Reading a Nanobody Interface on a Bacterial Thioesterase

An aspartate sits where a short proline-serine-aspartate loop runs into a strand, offering its negative charge to whatever comes near. It belongs to our target, a bacterial acyl-CoA thioesterase of the YbgC/FadM family, and our binder is a nanobody. Every structure and every verdict on binding here is computed, not measured.

The target: MYSQTHLHSVQIYYEDTDHSGSVYYANYLRYFERAREHMFGVNLLVQLQKEKGIGFVVYKLDVTYKAAAHYGDTLEIQTTPKRESDYRLVISQNVVRPSDDTLVVLGSVQLAAVNADGVLVSLPV

The starting binder: QVQLVESGGGLVQAGGSLRLSCAASGFTVNNLRIAWYRQAPGKEREWVAAIRLSNGETKYADSVKGRFTISRDNAKNTVYLQMNSLKPEDTAVYYCYVLLDNEYWGQGTQVTVSA

In silico complex, binder last:
């Protein structure tokens, strides 16, 4: 069952690009991570760590690069969580360029929760 | 299952109008965008218009601005493309599209504009 889609905007700067002039492929994972933090709320993430020692880790990542993005583009990161089980959160994360409605990246991220000892725990959310 | 079904295509004289419908199912109204694309014979599929279901925000390709209007009826989970002042170059198969966990396309509806 899919929850509401969360939107996060990213401005592409010179530092986001590689020698080819396109956004370096690995930077999209950083944009995905920021988008998830905005969705959860940084304050909640801090409280989970402080009060319970709980953090999220990426278990699996599946990414398809559909188009290039360039310096000056504004990108929209679309994040749609789906609770897979008590232990697995599957999140659709896509990158779109809204100016021309181009799909830039199609993504799926699976998160698990671990405690301070690195042991898998049930999802706090 | 996500499903998109287009209807409303047909043959029309230049200067005429048509209204396309895209009936969507398998997801709830939310921050998603539904778009129309079109593909003329021998050409690449091109983006035409999009609407965000949550707030009704619209965008249009330059080639259709002022002539086409995209709209939604969230109660019916349906998106419309009103096409006015049609030109022969608007002749194409028109497809409805949504992005969620994957790209989803409808079967397409043929629009033919005669000179």

Numbering is sequential along each chain, without any antibody scheme. That aspartate is the target's Asp101, and the binder happens to have an Asp101 too. At the start, the binder's Arg33, Tyr37 and Trp47 gather around the target's Asp101, its Asn30 and Asn31 hydrogen-bond to Thr5, and its CDR3 lies along Asn94 and Leu103. Each variant edits the binder and is compared with the running best, initially this starting design.

Suppose D101A were introduced into CDR3. What would happen to binding?

Result: It would probably weaken. The binder's Asp101 hydrogen-bonds to the target's Tyr2 and rests against it. Alanine has no polar group to offer and only grazes the target's Ser92 and Leu106, so the lost Tyr2 contact is the likely cost.

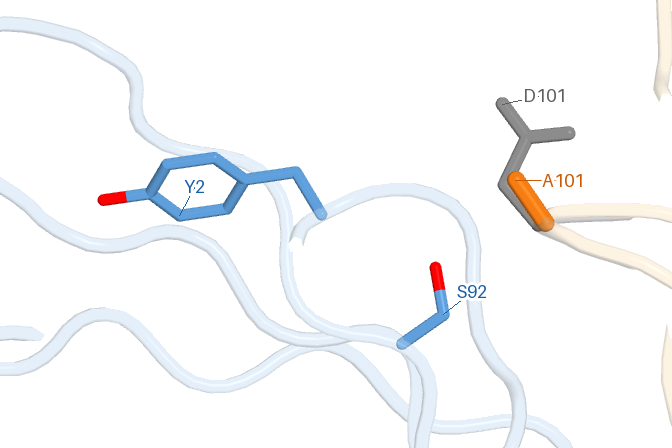
D101A near the target's Tyr2 and Ser92, with the old side chain gray, the new one orange and target residues blue. Throughout, dashed lines are the polar contacts of just the one model drawn; the text follows the consensus of the predictions, so the two can differ.

Does the binder attach better after Y97G, at the base of CDR3?

Result: No, it is predicted to attach far less well. The binder's Tyr97 only brushes the target's Leu103, yet with glycine there the binder cannot be placed reliably. So light a contact hardly explains this; perhaps the ring supports the loop's shape.

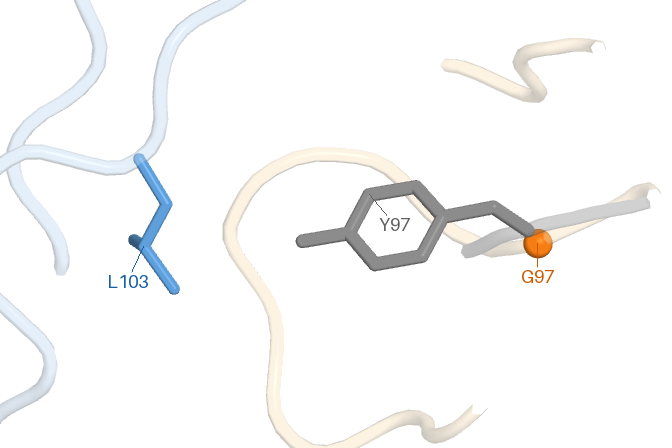
Y97G overlaid on the earlier pose, beside the target's Leu103.

If we make R52K+L99K+N102L, do we lose affinity?

Result: Yes, predicted affinity falls sharply. In CDR2, Arg52 lies against the target's Leu7 and forms a salt bridge with Glu76. In CDR3, Leu99 rests on the target's Asn94 and Leu103, while Asn102 skims Leu106. The variant has no dependable binding position. Putting a charge in place of Leu99 looks costly, but we cannot separate the three edits.

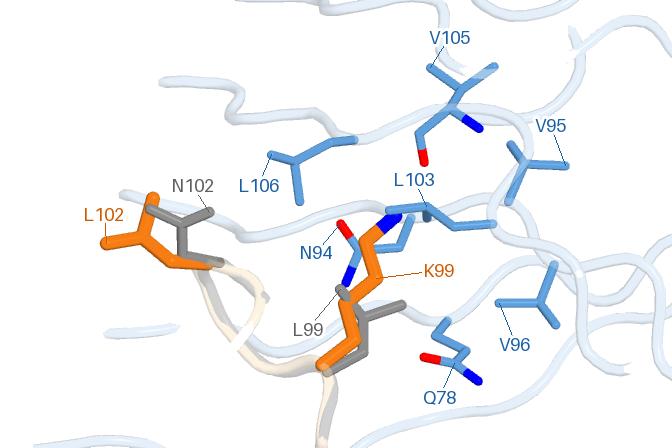
L99K and N102L overlaid on the earlier pose, near the target's Asn94, Leu103 and Leu106.

Suppose we introduced N31L+Y97H+N102D. How would binding respond?

Result: It would probably weaken greatly, and no trustworthy complex emerges. Asn31 in CDR1 hydrogen-bonds to the backbone of the target's Thr5 and nestles against Thr5 and Leu7. Leucine's side chain cannot make that bond, although the two edits at lightly touching CDR3 positions may share the blame.

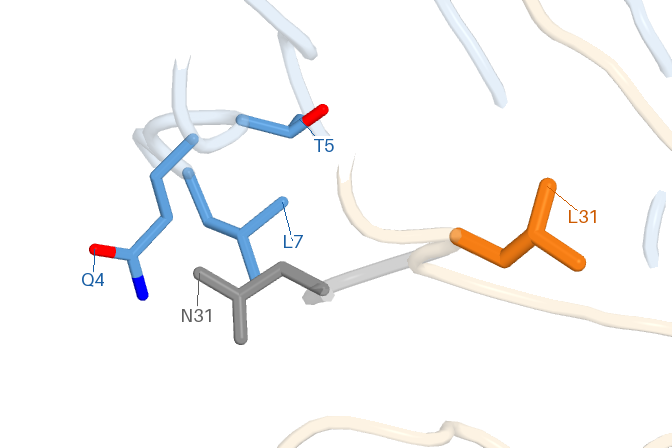
N31L overlaid on the earlier pose, with the target's Gln4, Thr5 and Leu7.

Can you say whether N31W alone makes the binder attach better?

Result: No, the predicted attachment is far poorer. Asn31's contacts with the target's Thr5 and Leu7 give way to an uncertain placement. A small amide suits an exposed backbone, and tryptophan is probably too bulky to take its place.

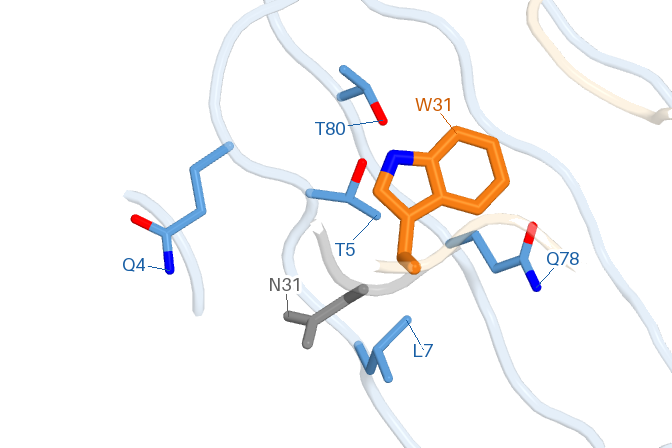
N31W among the target's Gln4, Thr5, Leu7, Gln78 and Thr80.

If we make R33H in CDR1, does affinity drop?

Result: Yes, computed affinity drops steeply. Arg33 forms a salt bridge with the target's Asp101, whereas the histidine variant finds no convincing fit. Histidine is shorter and mostly uncharged, which plausibly suits this acidic stretch of the target poorly.

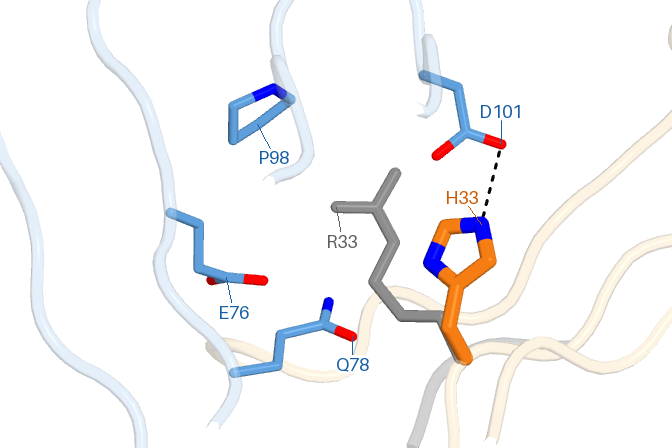
R33H with the target's Glu76, Gln78, Pro98 and Asp101.

Suppose A50N were introduced into CDR2. What would binding do?

Result: It would likely improve. Ala50 scarcely reaches the target's Asp101, but asparagine sits against it and hydrogen-bonds to it. The binder's Tyr37 also gains a hydrogen bond to that aspartate, and its Lys59 settles against Ser99. Arg33 gives up its salt bridge to Asp101, so neutral hydrogen-bond donors can apparently serve this carboxylate well. A50N is carried forward in the running best.

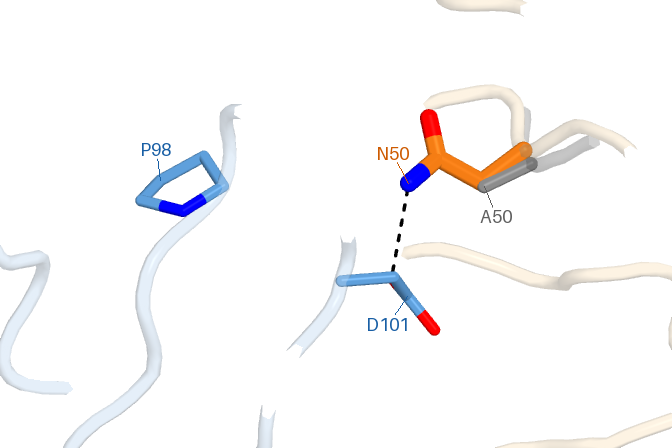
A50N beside the target's Pro98 and Asp101.

After N30F in CDR1, does the binder hold the target better?

Result: No, its modelled hold is far weaker. In the running best, Asn30 leans on the target's Gln4, while phenylalanine keeps no lasting contact. The binder's Arg33 picks up a salt bridge with Glu76, but that does not rescue the variant. A large oily ring seems ill matched to this polar edge.

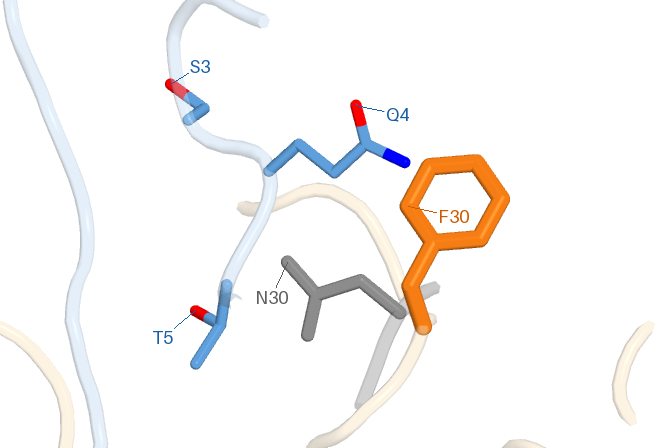
N30F near the target's Ser3, Gln4 and Thr5.

If we make E103K in CDR3, do we give up affinity?

Result: Yes, a great deal of predicted affinity. Glu103 pairs with the target's Lys66 and lies against its Leu103. With lysine, the complex can no longer be modelled with confidence, probably because an attraction has become a meeting of two positive charges.

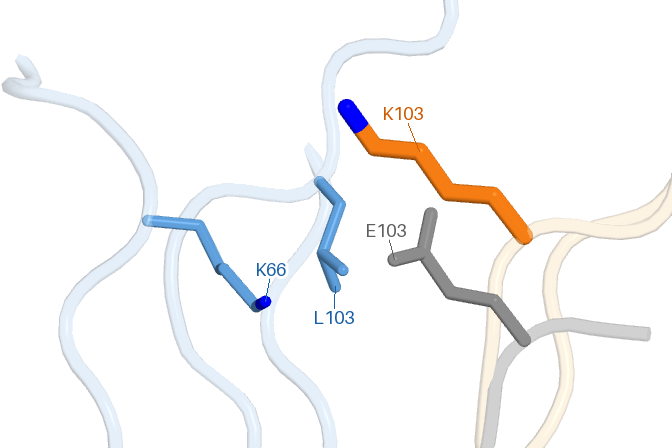
E103K with the target's Lys66 and Leu103.

Suppose K59F went into CDR2. What would become of binding?

Result: It would likely improve. Both lysine and phenylalanine lie against the target's Pro98 and Ser99, but a flat aromatic ring is a natural partner for proline. The neighbours also close in, with the binder's Arg33 against Pro98, Trp47 against Ser99 and Tyr37 against Asp101. Meanwhile the binder's own Asp101 stops resting on Tyr2. The running best now carries A50N+K59F.

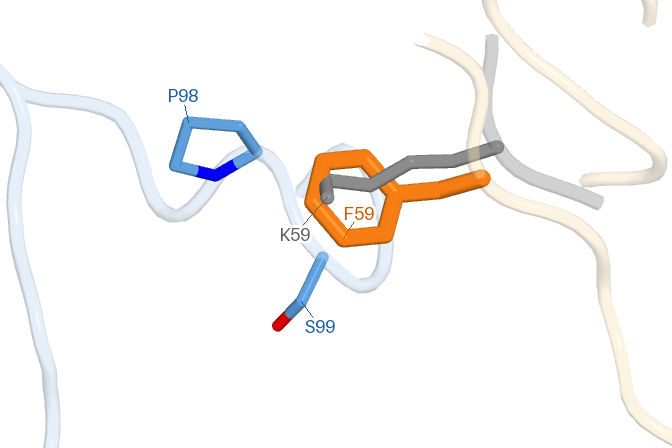
K59F against the target's Pro98 and Ser99.

Would you say the binder attaches better after N31R?

Result: No, it is expected to attach far less well. Asn31's backbone hydrogen bond to the target's Thr5 and its fit against Leu7 give way to an unresolved placement. Arginine can donate hydrogen bonds, so polarity alone is not enough. As with tryptophan, size is a likely problem.

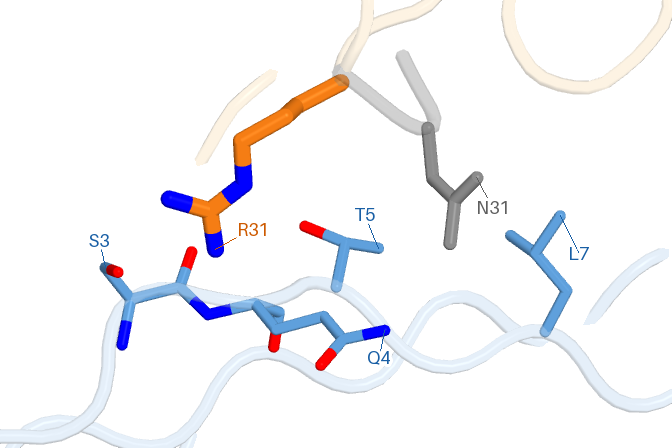
N31R overlaid on the earlier pose, near the target's Ser3, Gln4, Thr5 and Leu7.

If we make L32S in CDR1, do we lose affinity?

Result: Yes, predicted affinity falls a long way. Leu32 presses against the target's Thr5, whereas the smaller serine holds no stable contact, and the whole binder shifts on the target. In this setting, leucine seems to help seat CDR1.

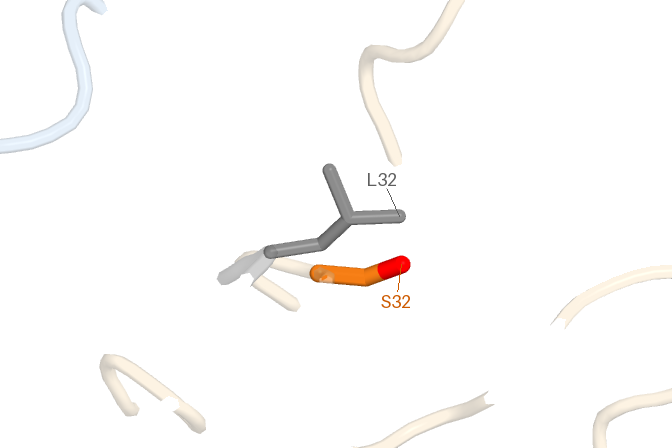
L32S, with the old binder overlaid on the new pose and no target residue near enough to draw.

Suppose L32S+S54D+D101A were introduced together. What would happen to binding?

Result: It would likely improve. Ser32 trades leucine's contact with the target's Thr5 for a light touch on Leu7, and the binder's Asn31 loses its grip on both. Position 54 in CDR2 makes no persistent contact as serine or aspartate. The binder's Asp101, by now only grazing Ser92 and Leu106, becomes an alanine grazing Thr80, Ser92 and Asn94. Arg33 gains a salt bridge with the target's Glu76, though the binder's Glu57 also comes near that like charge.

Notice that L32S and D101A each hurt when tried alone. The alanine may cost less now that the Tyr2 contact is already gone, but the contacts do not fully explain the gain, and no single edit can claim it. All three join the running best.

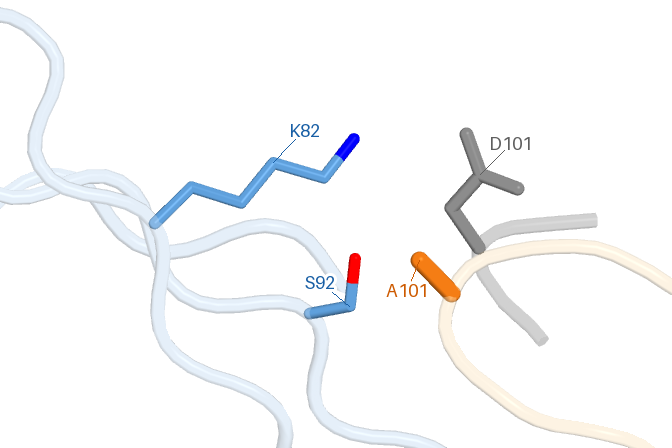
D101A near the target's Lys82 and Ser92.

Does T28S+S32T+L100E leave the binder better attached?

Result: No, far less well attached in the prediction, with no reliable placement. In CDR1, Thr28 rests on the target's Gln4 and Ser32 brushes Leu7. In CDR3, Leu100 makes a backbone hydrogen bond to Asn94. Glutamate has the same backbone atoms but brings a charge, which may unsettle the loop; the two subtler edits could also matter.

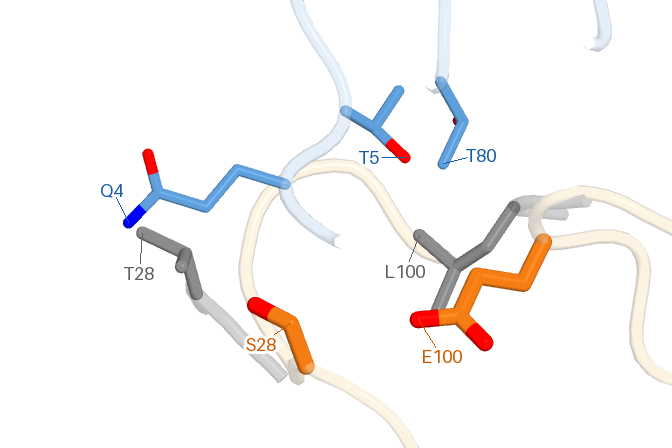
L100E and T28S with the target's Gln4, Thr5 and Thr80.

If we make S32W+N50G+Y97H, is affinity lost?

Result: Yes, computed affinity plunges, and the binder's position becomes uncertain. Asn50 hydrogen-bonds to the target's Asp101 and to the backbone of Pro98, and glycine has no side chain for either job. That is a plausible cause, but Ser32 near Leu7 and Tyr97 near the target's Asp101 change too.

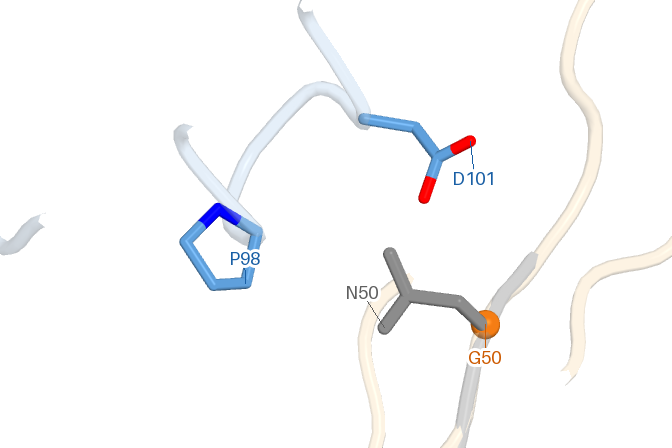
N50G overlaid on the earlier pose, beside the target's Pro98 and Asp101.

Suppose F59Y were introduced. How would binding change?

Result: Probably very little. Tyrosine covers the target's Pro98 and Ser99 just as phenylalanine does, suggesting that the ring matters and the hydroxyl adds little. The running best keeps Phe59.

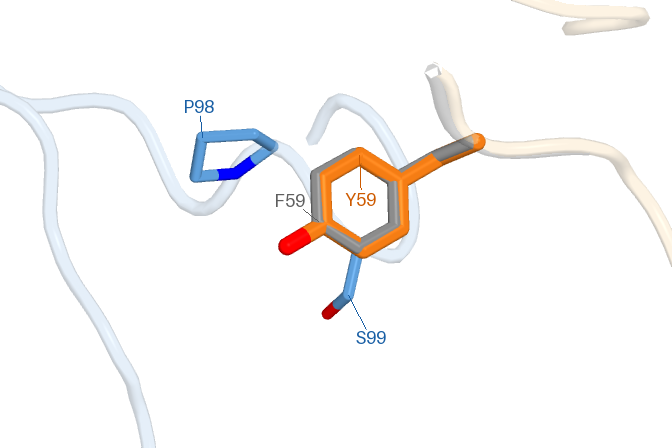
F59Y against the target's Pro98 and Ser99.

Can you tell whether the binder attaches better after T28S+N31K+F59E?

Result: No, it is predicted to attach much more poorly, and no credible complex forms. Thr28, against the target's Gln4, loses a methyl group. Asn31, now only skimming Gln4, Thr5 and Leu7, is again enlarged. Phe59 exchanges its ring on Pro98 and Ser99 for a negative charge near an already acidic loop. Any of these could contribute.

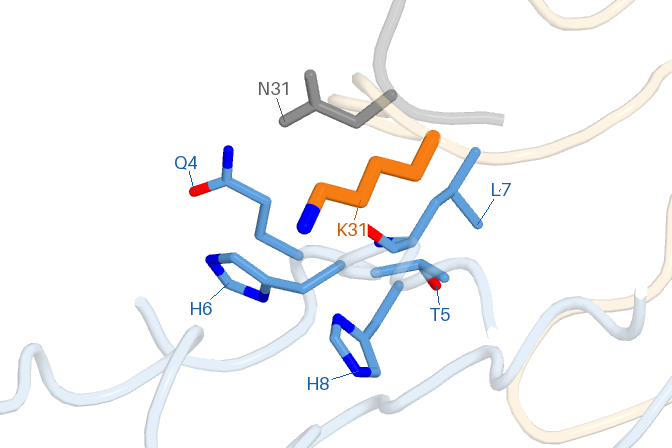
N31K overlaid on the earlier pose, along the target's residues Gln4 to His8.

If we make F59K+L100I+A101P, do we lose affinity?

Result: Yes, predicted affinity falls heavily. Lys59 still meets the target's Pro98 and Ser99. Ile100 loses steady contact, while Pro101 takes over the backbone hydrogen bond to Asn94 and fits more closely than alanine against Thr80 and Ser92. The binder's Asn31 regains its hold on Thr5 and Leu7. However, its Arg52 leaves Leu7 and Glu76, and its Tyr37 no longer rests against the target's Asp101. These losses, along with that of the ring at 59, seem to outweigh the gains.

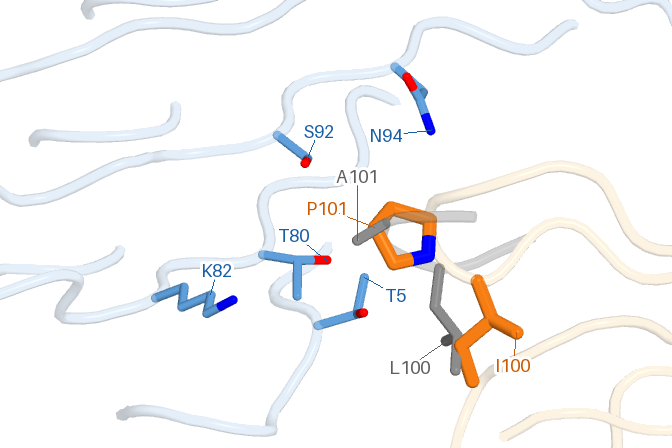
A101P and L100I near the target's Thr80, Ser92 and Asn94.

The overall best therefore carries L32S+A50N+S54D+K59F+D101A. It is predicted to bind far better than the starting design, through a confidently modelled interface.

Its sequence: QVQLVESGGGLVQAGGSLRLSCAASGFTVNNSRIAWYRQAPGKEREWVANIRLDNGETFYADSVKGRFTISRDNAKNTVYLQMNSLKPEDTAVYYCYVLLANEYWGQGTQVTVSA

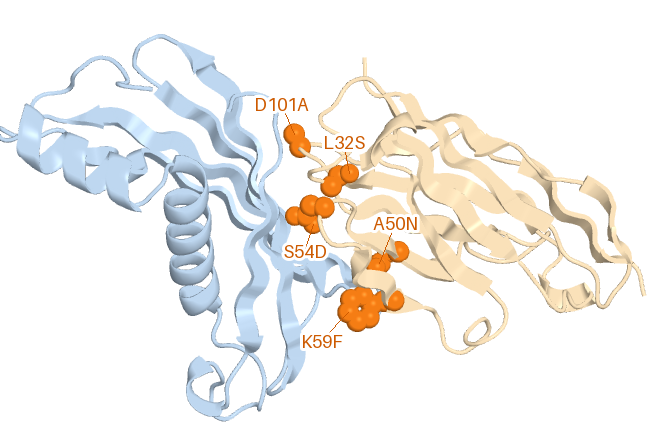
The whole final complex, with the target pale blue, the binder pale orange and the side chains that differ from the start as orange spheres.

So what does this target want from a binder? Around its Pro98 to Asp101 stretch, the predictions favor hydrogen-bond donors and aromatic rings. The binder's Asn50 and Tyr37 bond to the target's Asp101, Trp47 lies along Ser99 to Asp101, and phenylalanine or tyrosine at 59 covers Pro98 and Ser99. At the target's Glu76 they favor long positive side chains, Arg33 and Arg52, with the latter also resting on Leu7 and hydrogen-bonding to Ser9. The binder's Leu99 and the backbone of Leu100 hold the target's Asn94, and Thr28 meets Gln4, although none of these three was edited alone.

The predictions disfavor bulky side chains at binder positions 30 and 31, histidine at 33, glycine in place of Tyr97, and a positive charge at 103 facing the target's Lys66. They favor Ser32 and Ala101 only as part of the combination with Asp54, so judge such edits in the design that will carry them.